Substitutions in a nanobody against UPF0145 protein FA014_13225

A glycine sat just past the end of a helix in the target, UPF0145 protein FA014_13225. Having no side chain, it left its backbone open to the binder, a nanobody (VHH).

Target sequence: MIVVTSNEIPGYRIQAVLGEVMGLTVRSTNIGANFTAGFRSIGGGEIPEYTKIMYESRHEVMRRMTEEAAQRGANAIVAMRFDTDSIGQFSEVCAYGTAVIAEPIPGGEPGATGQSAQIAAQQPGR

Starting nanobody: DVQLQESGGGLVQAGGSLRLSCAASGSVSSFNSMGWWRQAPGKEREFVARIIRLGTTYLADSVKGRFTISIDSAENTLALQMNRLKPEDTAVYYCFAVRSLVYWGQGTQVTVSS

The predicted pose of the binder on its target:
Amino acid sequence: MIVVTSNEIPGYRIQAVLGEVMGLTVRSTNIGANFTAGFRSIGGGEIPEYTKIMYESRHEVMRRMTEEAAQRGANAIVAMRFDTDSIGQFSEVCAYGTAVIAEPIPGGEPGATGQSAQIAAQQPGR
Amino acid sequence: DVQLQESGGGLVQAGGSLRLSCAASGSVSSFNSMGWWRQAPGKEREFVARIIRLGTTYLADSVKGRFTISIDSAENTLALQMNRLKPEDTAVYYCFAVRSLVYWGQGTQVTVSS
Repeated sequence: MIVVTSNEIPGYRIQAVLGEVMGLTVRSTNIGANFTAGFRSIGGGEIPEYTKIMYESRHEVMRRMTEEAAQRGANAIVAMRFDTDSIGQFSEVCAYGTAVIAEPIPGGEPGATGQSAQIAAQQPGR
Repeated sequence: DVQLQESGGGLVQAGGSLRLSCAASGSVSSFNSMGWWRQAPGKEREFVARIIRLGTTYLADSVKGRFTISIDSAENTLALQMNRLKPEDTAVYYCFAVRSLVYWGQGTQVTVSS
């Protein structure tokens, strides 16, 4: 699944637009008391356990979003964004974007890239 | 490496029916979607029908109520049932399948005589 934050995919044409897709998780903001107690005098640096949880949450919502896109028949997502919010003692992480069918532009055509030309050349029966 | 092969094309009288099939070298359930495009001489390719993994179908307005798209998992084929055919339906019909890439078949000729 190609996932981009741009509205277009360099080297590809959008054949069809299949609509919006999203992945969402909601998690407790409570990090275990032992972890918090071990960092009682944190002076504004990184908290590795928070970083890990947030990174894992972003990976999970991307997985859910790409699964929804695949179920809608897509091979790509454009204009992908993350959004996060707080809901009381819970943290929401969301990924969303537009599911599309995208085809590589063959070499020698306007908008082709070296990568797209190679991929298009591997597609016999066009 | 995905191979798609269309069959079932031919010559038919207006008002007649044809059933196109598309055989895939891999499992049809592995694709995000499958479907049909057609191209008449001197024209751009035109979307005809798509079926997604969940079984929802999408048809072009020009074929709604006349064409039906389906997957036969036991036969490992995609099918297009074409009823009440019109001369305007004359085209080469291409099977497509979507996974990481879009894969195309070679096409099968459908000719509808008046």

Residues are numbered sequentially along each chain, without an antibody scheme. At the start, the binder's CDR1 lay against that glycine, Gly73, while CDR2 met the target's helical Gln71 and Arg72. CDR3 reached target Asn75, Ile101, Glu103, Ile119 and Gln123. Each trial altered the incumbent, the best design so far, and was compared with it. All structures and binding effects were computed rather than measured, and may be mistaken.

The first trial changed the binder by R50V, and a large impairment of binding was predicted. Arg50 in CDR2 had only grazed the target's Ala16, Leu18 and Ile101, yet with valine the binder could not be reliably placed. Such light contacts did not explain so large a loss.

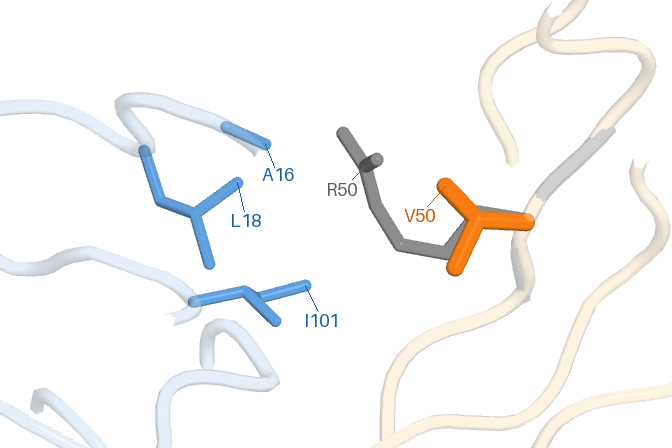
R50V, laid onto the earlier design's pose near target Ala16, Leu18 and Ile101, with the old side chain gray, the new one orange and target residues blue. Throughout, dashed lines are the polar contacts of just the one model drawn; the description keeps to bonds found in a majority of the models.

Introduced together, S100R and V102L were a severe setback for predicted binding. In CDR3, Ser100 had brushed target Asn75, and Val102 had rested against target Glu103. The variant yielded no trustworthy arrangement of the two proteins, and this trial alone could not divide the blame between the substitutions.

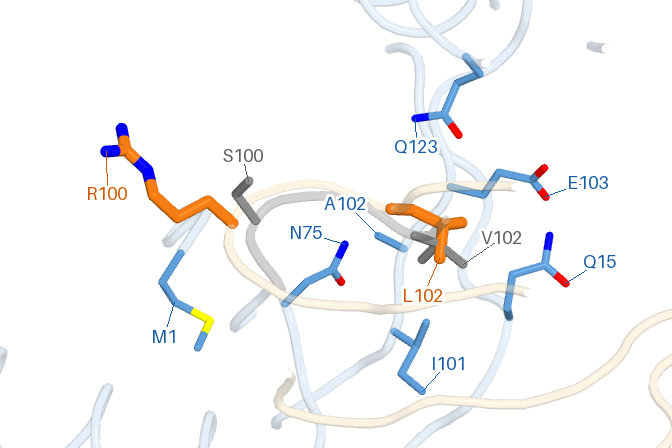
S100R and V102L, with target residues including Asn75, Ile101, Glu103 and Gln123.

The variant carrying L54I and L101G was expected to bind less strongly than the incumbent. The binder's Leu54 had leaned on target Gln71, and its Leu101 on target Ile119 and Gln123. Glycine removed the latter side chain and may have loosened CDR3, but the new contacts were uncertain, and the isoleucine could also have contributed.

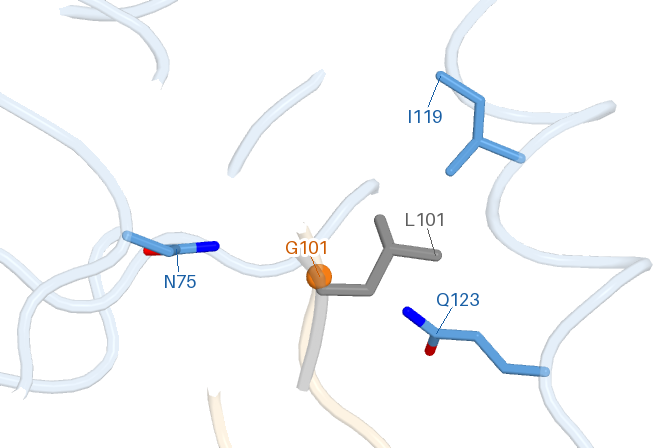
L101G, with target Asn75, Ile119 and Gln123.

The binder was then changed by V102L alone, and modelled binding fell sharply. Valine's contact with target Glu103 gave way to a complex too uncertain to interpret. Leucine is longer and branches farther from the backbone, so it may have fitted poorly against the target's strand. This substitution could by itself have accounted for the loss when it was paired with S100R.

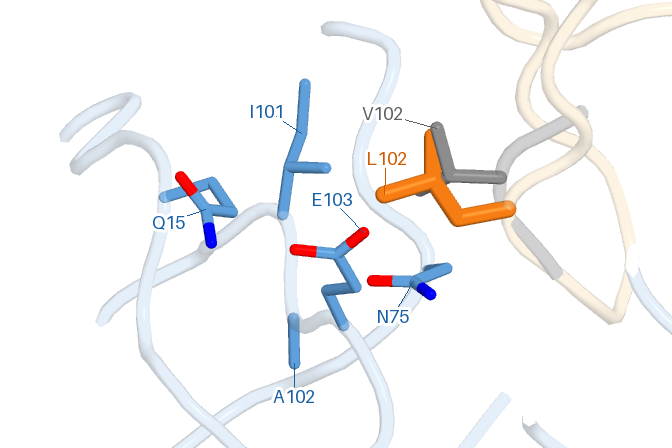
V102L, with target Gln15, Asn75, Ile101, Ala102 and Glu103.

Made as a pair, N32M and Y103N set predicted binding far back. Asn32 in CDR1 had nestled against target Ala70 and Gly73 and hydrogen-bonded to the backbone of Ala74, whereas Tyr103 in CDR3 had scarcely reached target Gln123. Methionine lacks asparagine's amide, which suggested one cause, although the variant had no dependable placement and the two effects were not separated.

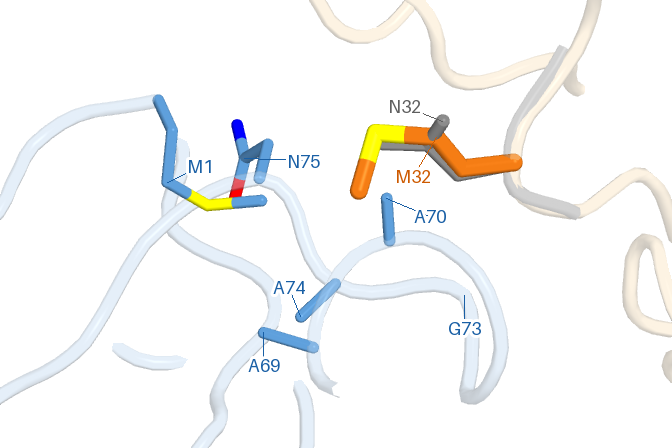
N32M, laid onto the earlier design's pose near target Ala70, Gly73, Ala74 and Asn75.

The I52W variant was computed to bind far less strongly than the incumbent. Ile52 in CDR2 had lain against target Arg72 at the end of the helix. No convincing complex emerged with tryptophan, plausibly because its large, rigid ring found too little room there.

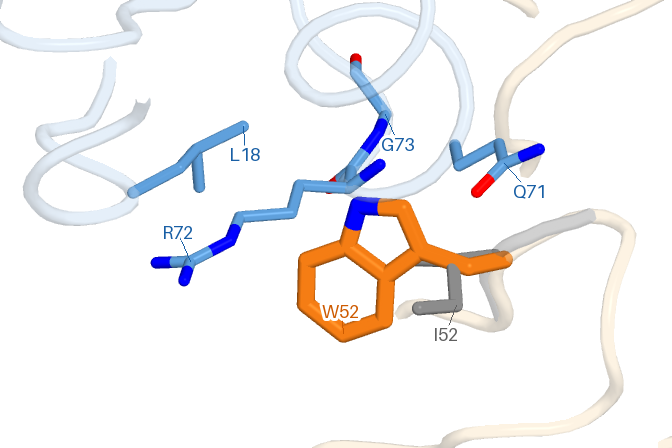
I52W, laid onto the earlier design's pose near target Leu18, Gln71, Arg72 and Gly73.

Next the binder received I52A and S100R, and the predicted result was enhanced binding. Ala52 kept the contact with target Arg72 despite its smaller size. Where Ser100 had merely brushed target Asn75, Arg100 hydrogen-bonded to it through its own backbone, so the new bond was no evidence of a need for positive charge. Reduced bulk, the added bond or both may have helped. Both substitutions were carried forward.

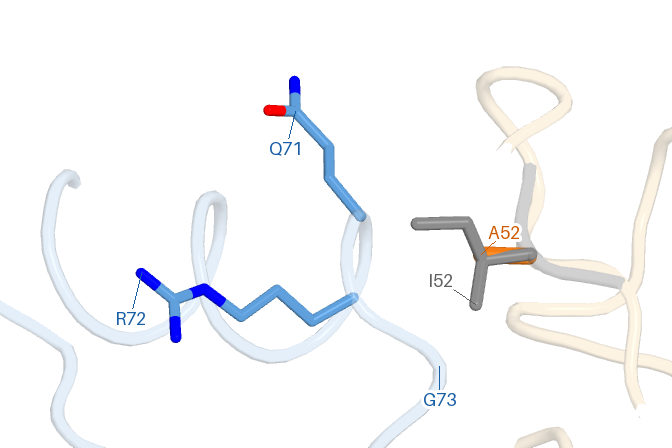
I52A, with target Gln71, Arg72 and Gly73.

Introduced into this new incumbent, L54A was an improvement for modelled binding. Like leucine, Ala54 touched target Gln71, but the two residues now also shared a backbone-to-backbone hydrogen bond, and the binder's Arg53 settled against Gln71 as well. The smaller side chain probably let the CDR2 main chain approach the helix more closely. L54A was kept.

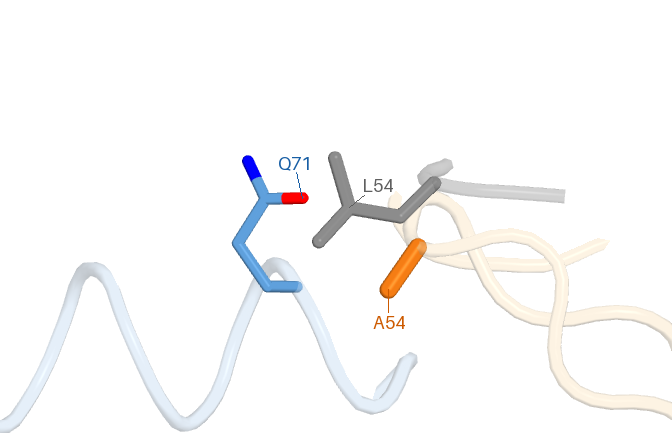
L54A, with target Gln71.

The R50K variant was predicted to bind much more weakly than the incumbent. By this stage the binder's Arg50 rested on target Ile101, while with lysine the binder's position became uncertain. Lysine preserved the charge, so this result and the earlier valine together suggested that arginine's reach or its flat guanidinium group mattered.

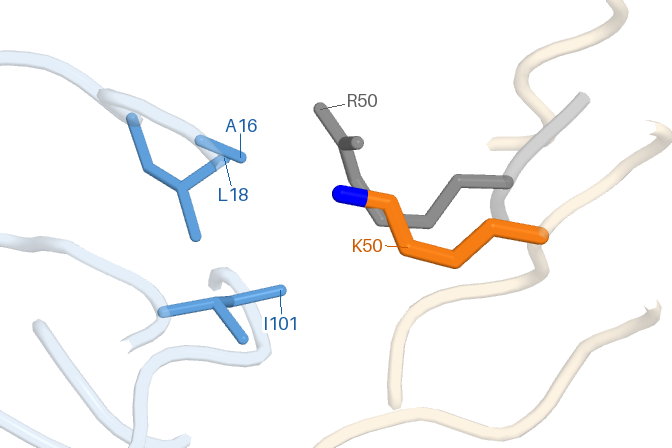
R50K, with target Ala16, Leu18 and Ile101.

Changing the binder by Y103R impaired computed binding. Tyrosine and arginine alike only skimmed target Gln123, but elsewhere the binder's Arg50 lost its contact with target Ile101. The cost may therefore have been indirect, since a residue at the margin of an interface can influence how the rest is seated.

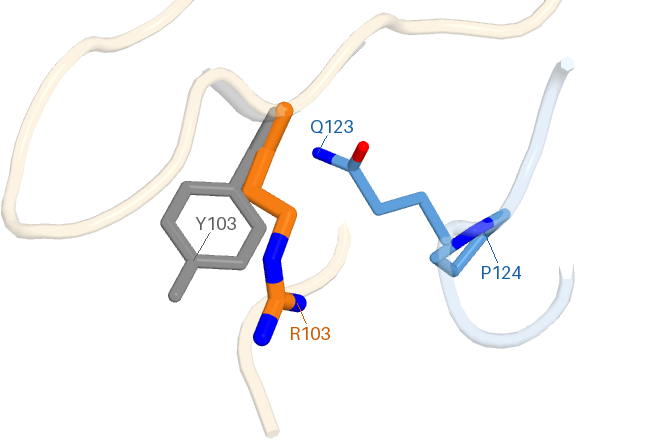
Y103R, with target Gln123 and Pro124.

Together, A54L and V102L were a major setback for predicted binding. Restoring Leu54 removed the backbone hydrogen bond with target Gln71, and the binder's Arg53 lost its contact there too. Leu102 still touched target Glu103, and added contact with Ile101 and a backbone hydrogen bond to Gln123. The binder's Arg50 left target Ile101 for Leu18 and the backbone of Arg72. These new contacts evidently did not compensate, in keeping with the earlier single substitutions that favored alanine and valine over leucine.

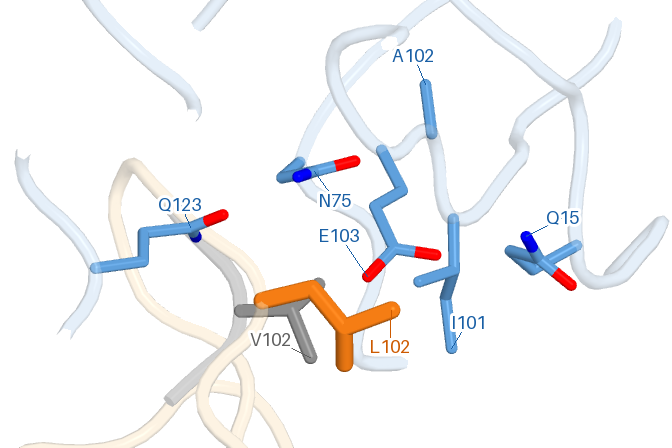
V102L, with target residues including Ile101, Glu103 and Gln123.

The L101Q variant was expected to bind about as strongly as the incumbent. The binder's Leu101 had lain against target Ile119 and Gln123, whereas glutamine hydrogen-bonded to Gln123. A polar interaction apparently replaced nonpolar packing at roughly equal value. The incumbent retained leucine.

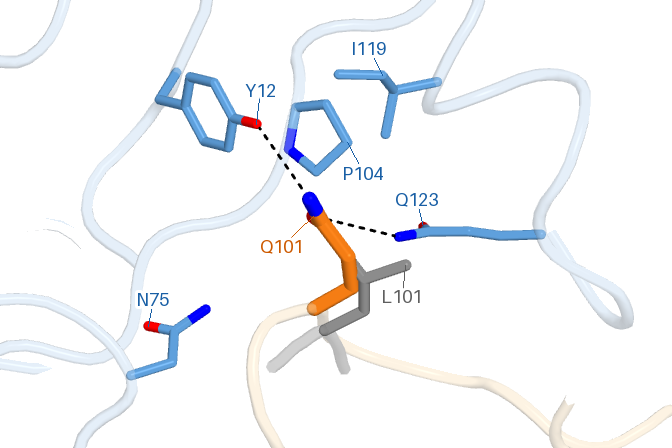
L101Q, with target residues including Asn75, Ile119 and Gln123.

The binder was next changed by S33A, and predicted binding strengthened. Ser33 in CDR1 had both touched target Gly73 and hydrogen-bonded to its backbone, while alanine kept only the packing. A hydroxyl must shed water to enter an interface, and this one's bond may not have repaid that cost. S33A joined the incumbent.

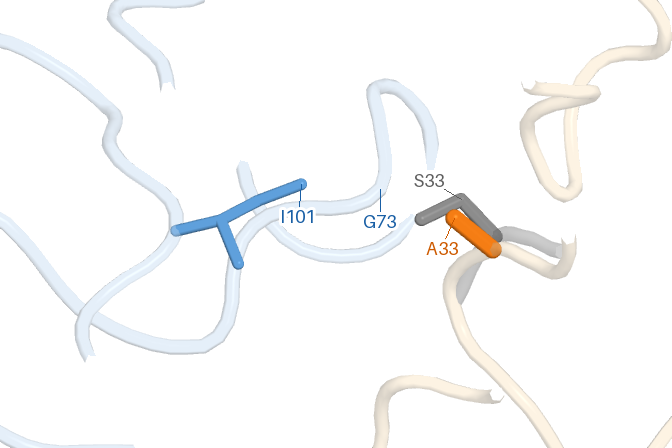
S33A, with target Gly73 and Ile101.

Introduced into that design, A52Q was a setback for modelled binding. Gln52 maintained alanine's contact with target Arg72 and added a hydrogen bond to its backbone. Taken with the isoleucine and tryptophan versions, this suggested that a small side chain was worth more here than an extra bond from a long, flexible one.

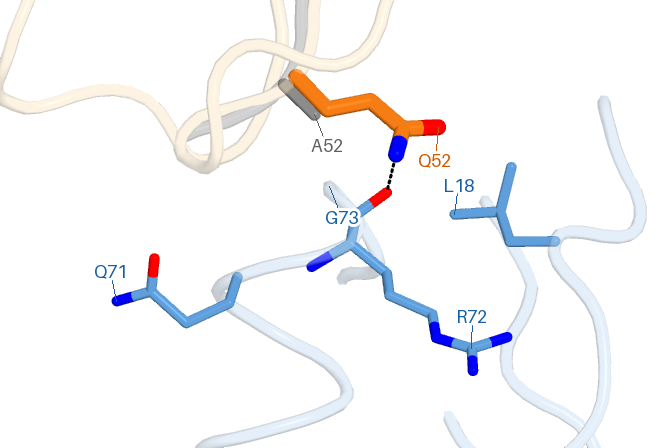
A52Q, with target Leu18, Gln71, Arg72 and Gly73.

The variant with A54S and V98T was computed to bind far less strongly than the incumbent. Ser54 preserved both of alanine's interactions with target Gln71. In CDR3, Val98 had touched target Asn75 and Ile101, whereas threonine kept Ile101, lost Asn75 and hydrogen-bonded to the backbone of Gly73. Burying new hydroxyls may have been costly, but neither substitution was tested alone.

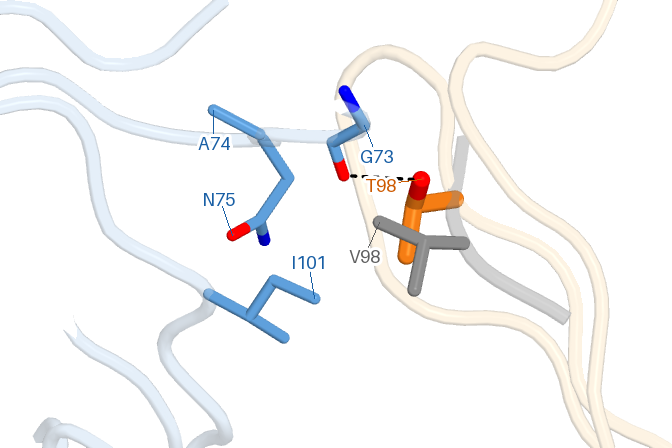
V98T, with target Gly73, Ala74, Asn75 and Ile101.

When the binder was changed by N32V, a steep fall in predicted binding followed. Asparagine had fitted against target Ala70 and Gly73 while bonding to the backbone of Ala74. The valine variant could not be positioned with confidence, and its branched, nonpolar side chain presumably suited this stretch of backbone poorly.

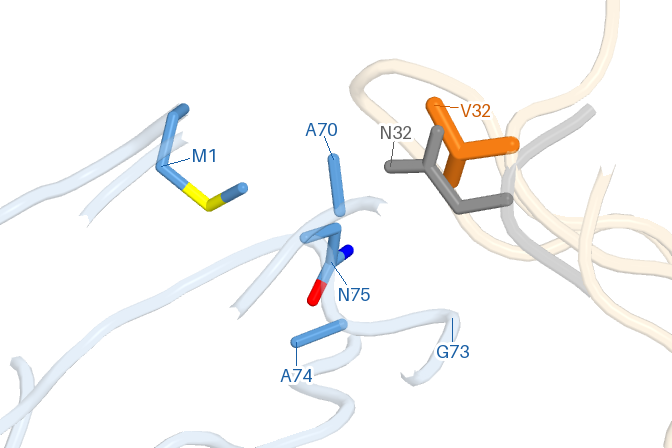
N32V, with target Met1, Ala70, Gly73, Ala74 and Asn75.

In combination, R53N and Y103G were a large setback for computed binding. Arg53 had rested on target Gln71, but the shorter asparagine hardly reached it or Ala70. Gly103 made no lasting target contact in place of tyrosine's light touch on Gln123, and the binder's neighboring Trp104 stopped packing against target Glu103. Either change could have been responsible, the glycine perhaps by making the end of CDR3 more flexible.

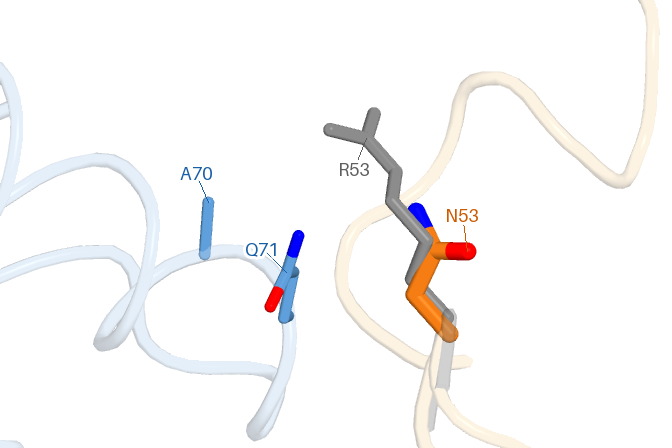
R53N, with target Ala70 and Gln71.

The N32S variant was predicted to bind less strongly than the incumbent. Serine reproduced asparagine's contacts with target Ala70 and Gly73 and its hydrogen bond to the backbone of Ala74, so the contacts did not explain the loss. Keeping that bond may, however, have been why the penalty was milder than with valine.

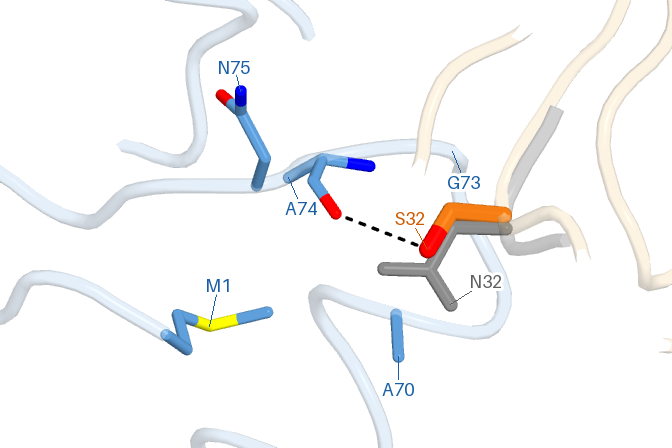
N32S, with target Met1, Ala70, Gly73, Ala74 and Asn75.

The binder was changed by N32L, and modelled binding was greatly impaired. Leucine still touched target Ala70 and Gly73 and also reached Asn75, but the hydrogen bond to Ala74 was gone. In CDR2, Arg53 lost its contact with target Gln71 and Ala54 its backbone bond to the same residue, while the binder's Asp1 came against target Pro124. Losing a polar anchor in CDR1 appeared to have shifted the binder more widely.

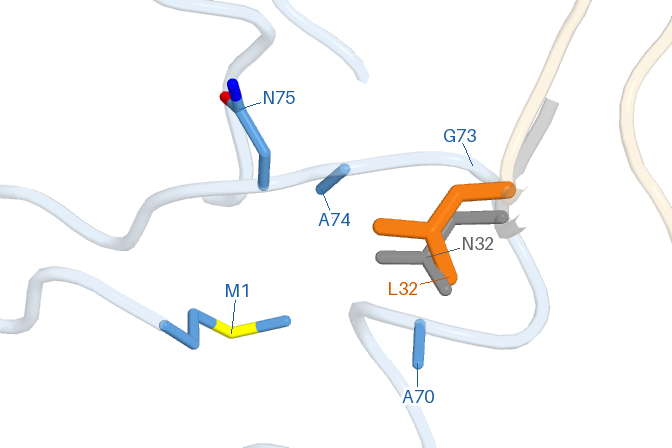
N32L, with target Met1, Ala70, Gly73, Ala74 and Asn75.

The best design overall carried S33A, I52A, L54A and S100R. It was predicted to bind far better than the starting nanobody, with moderate confidence in the modelled interface.

Final sequence: DVQLQESGGGLVQAGGSLRLSCAASGSVSSFNAMGWWRQAPGKEREFVARIARAGTTYLADSVKGRFTISIDSAENTLALQMNRLKPEDTAVYYCFAVRRLVYWGQGTQVTVSS

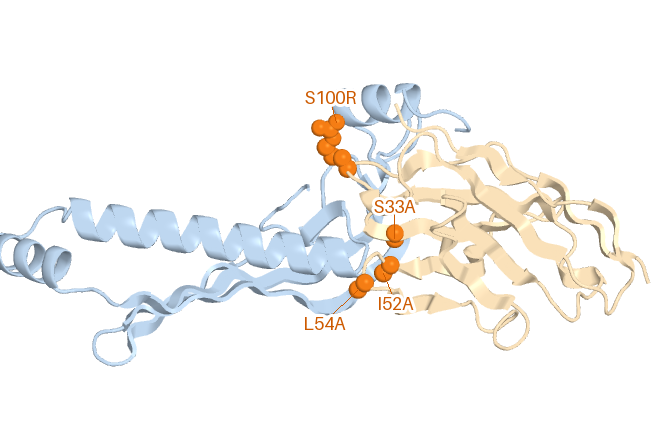
The whole final complex, with the target pale blue, the binder pale orange and the side chains that differ from the start as orange spheres.

Around the target's helix end and Gly73 loop, the predictions favored a close approach by small side chains. That meant alanine at binder positions 33, 52 and 54, with the backbone of Ala54 bonded to target Gln71 and the binder's Arg53 lying alongside. Position 32 called for a polar side chain able to bond to the backbone of target Ala74, with asparagine preferred over serine and nonpolar replacements faring worst.

Across the rest of the site, the favored binder had Arg50 and Val98 on target Ile101, the compact Val102 and framework Trp104 on target Glu103, and the backbone of Arg100 bonded to target Asn75. Framework Trp37 met target Gln15, though neither tryptophan was varied. Binder position 101 accepted leucine or glutamine, and Tyr103 was best left alone despite its slight contact. The predictions argued against bulk at 52 or 54, leucine at 102, and valine or lysine at 50. They also argued against adding polar side chains merely to gain hydrogen bonds, since several designs with an extra bond were expected to bind less well than those without it.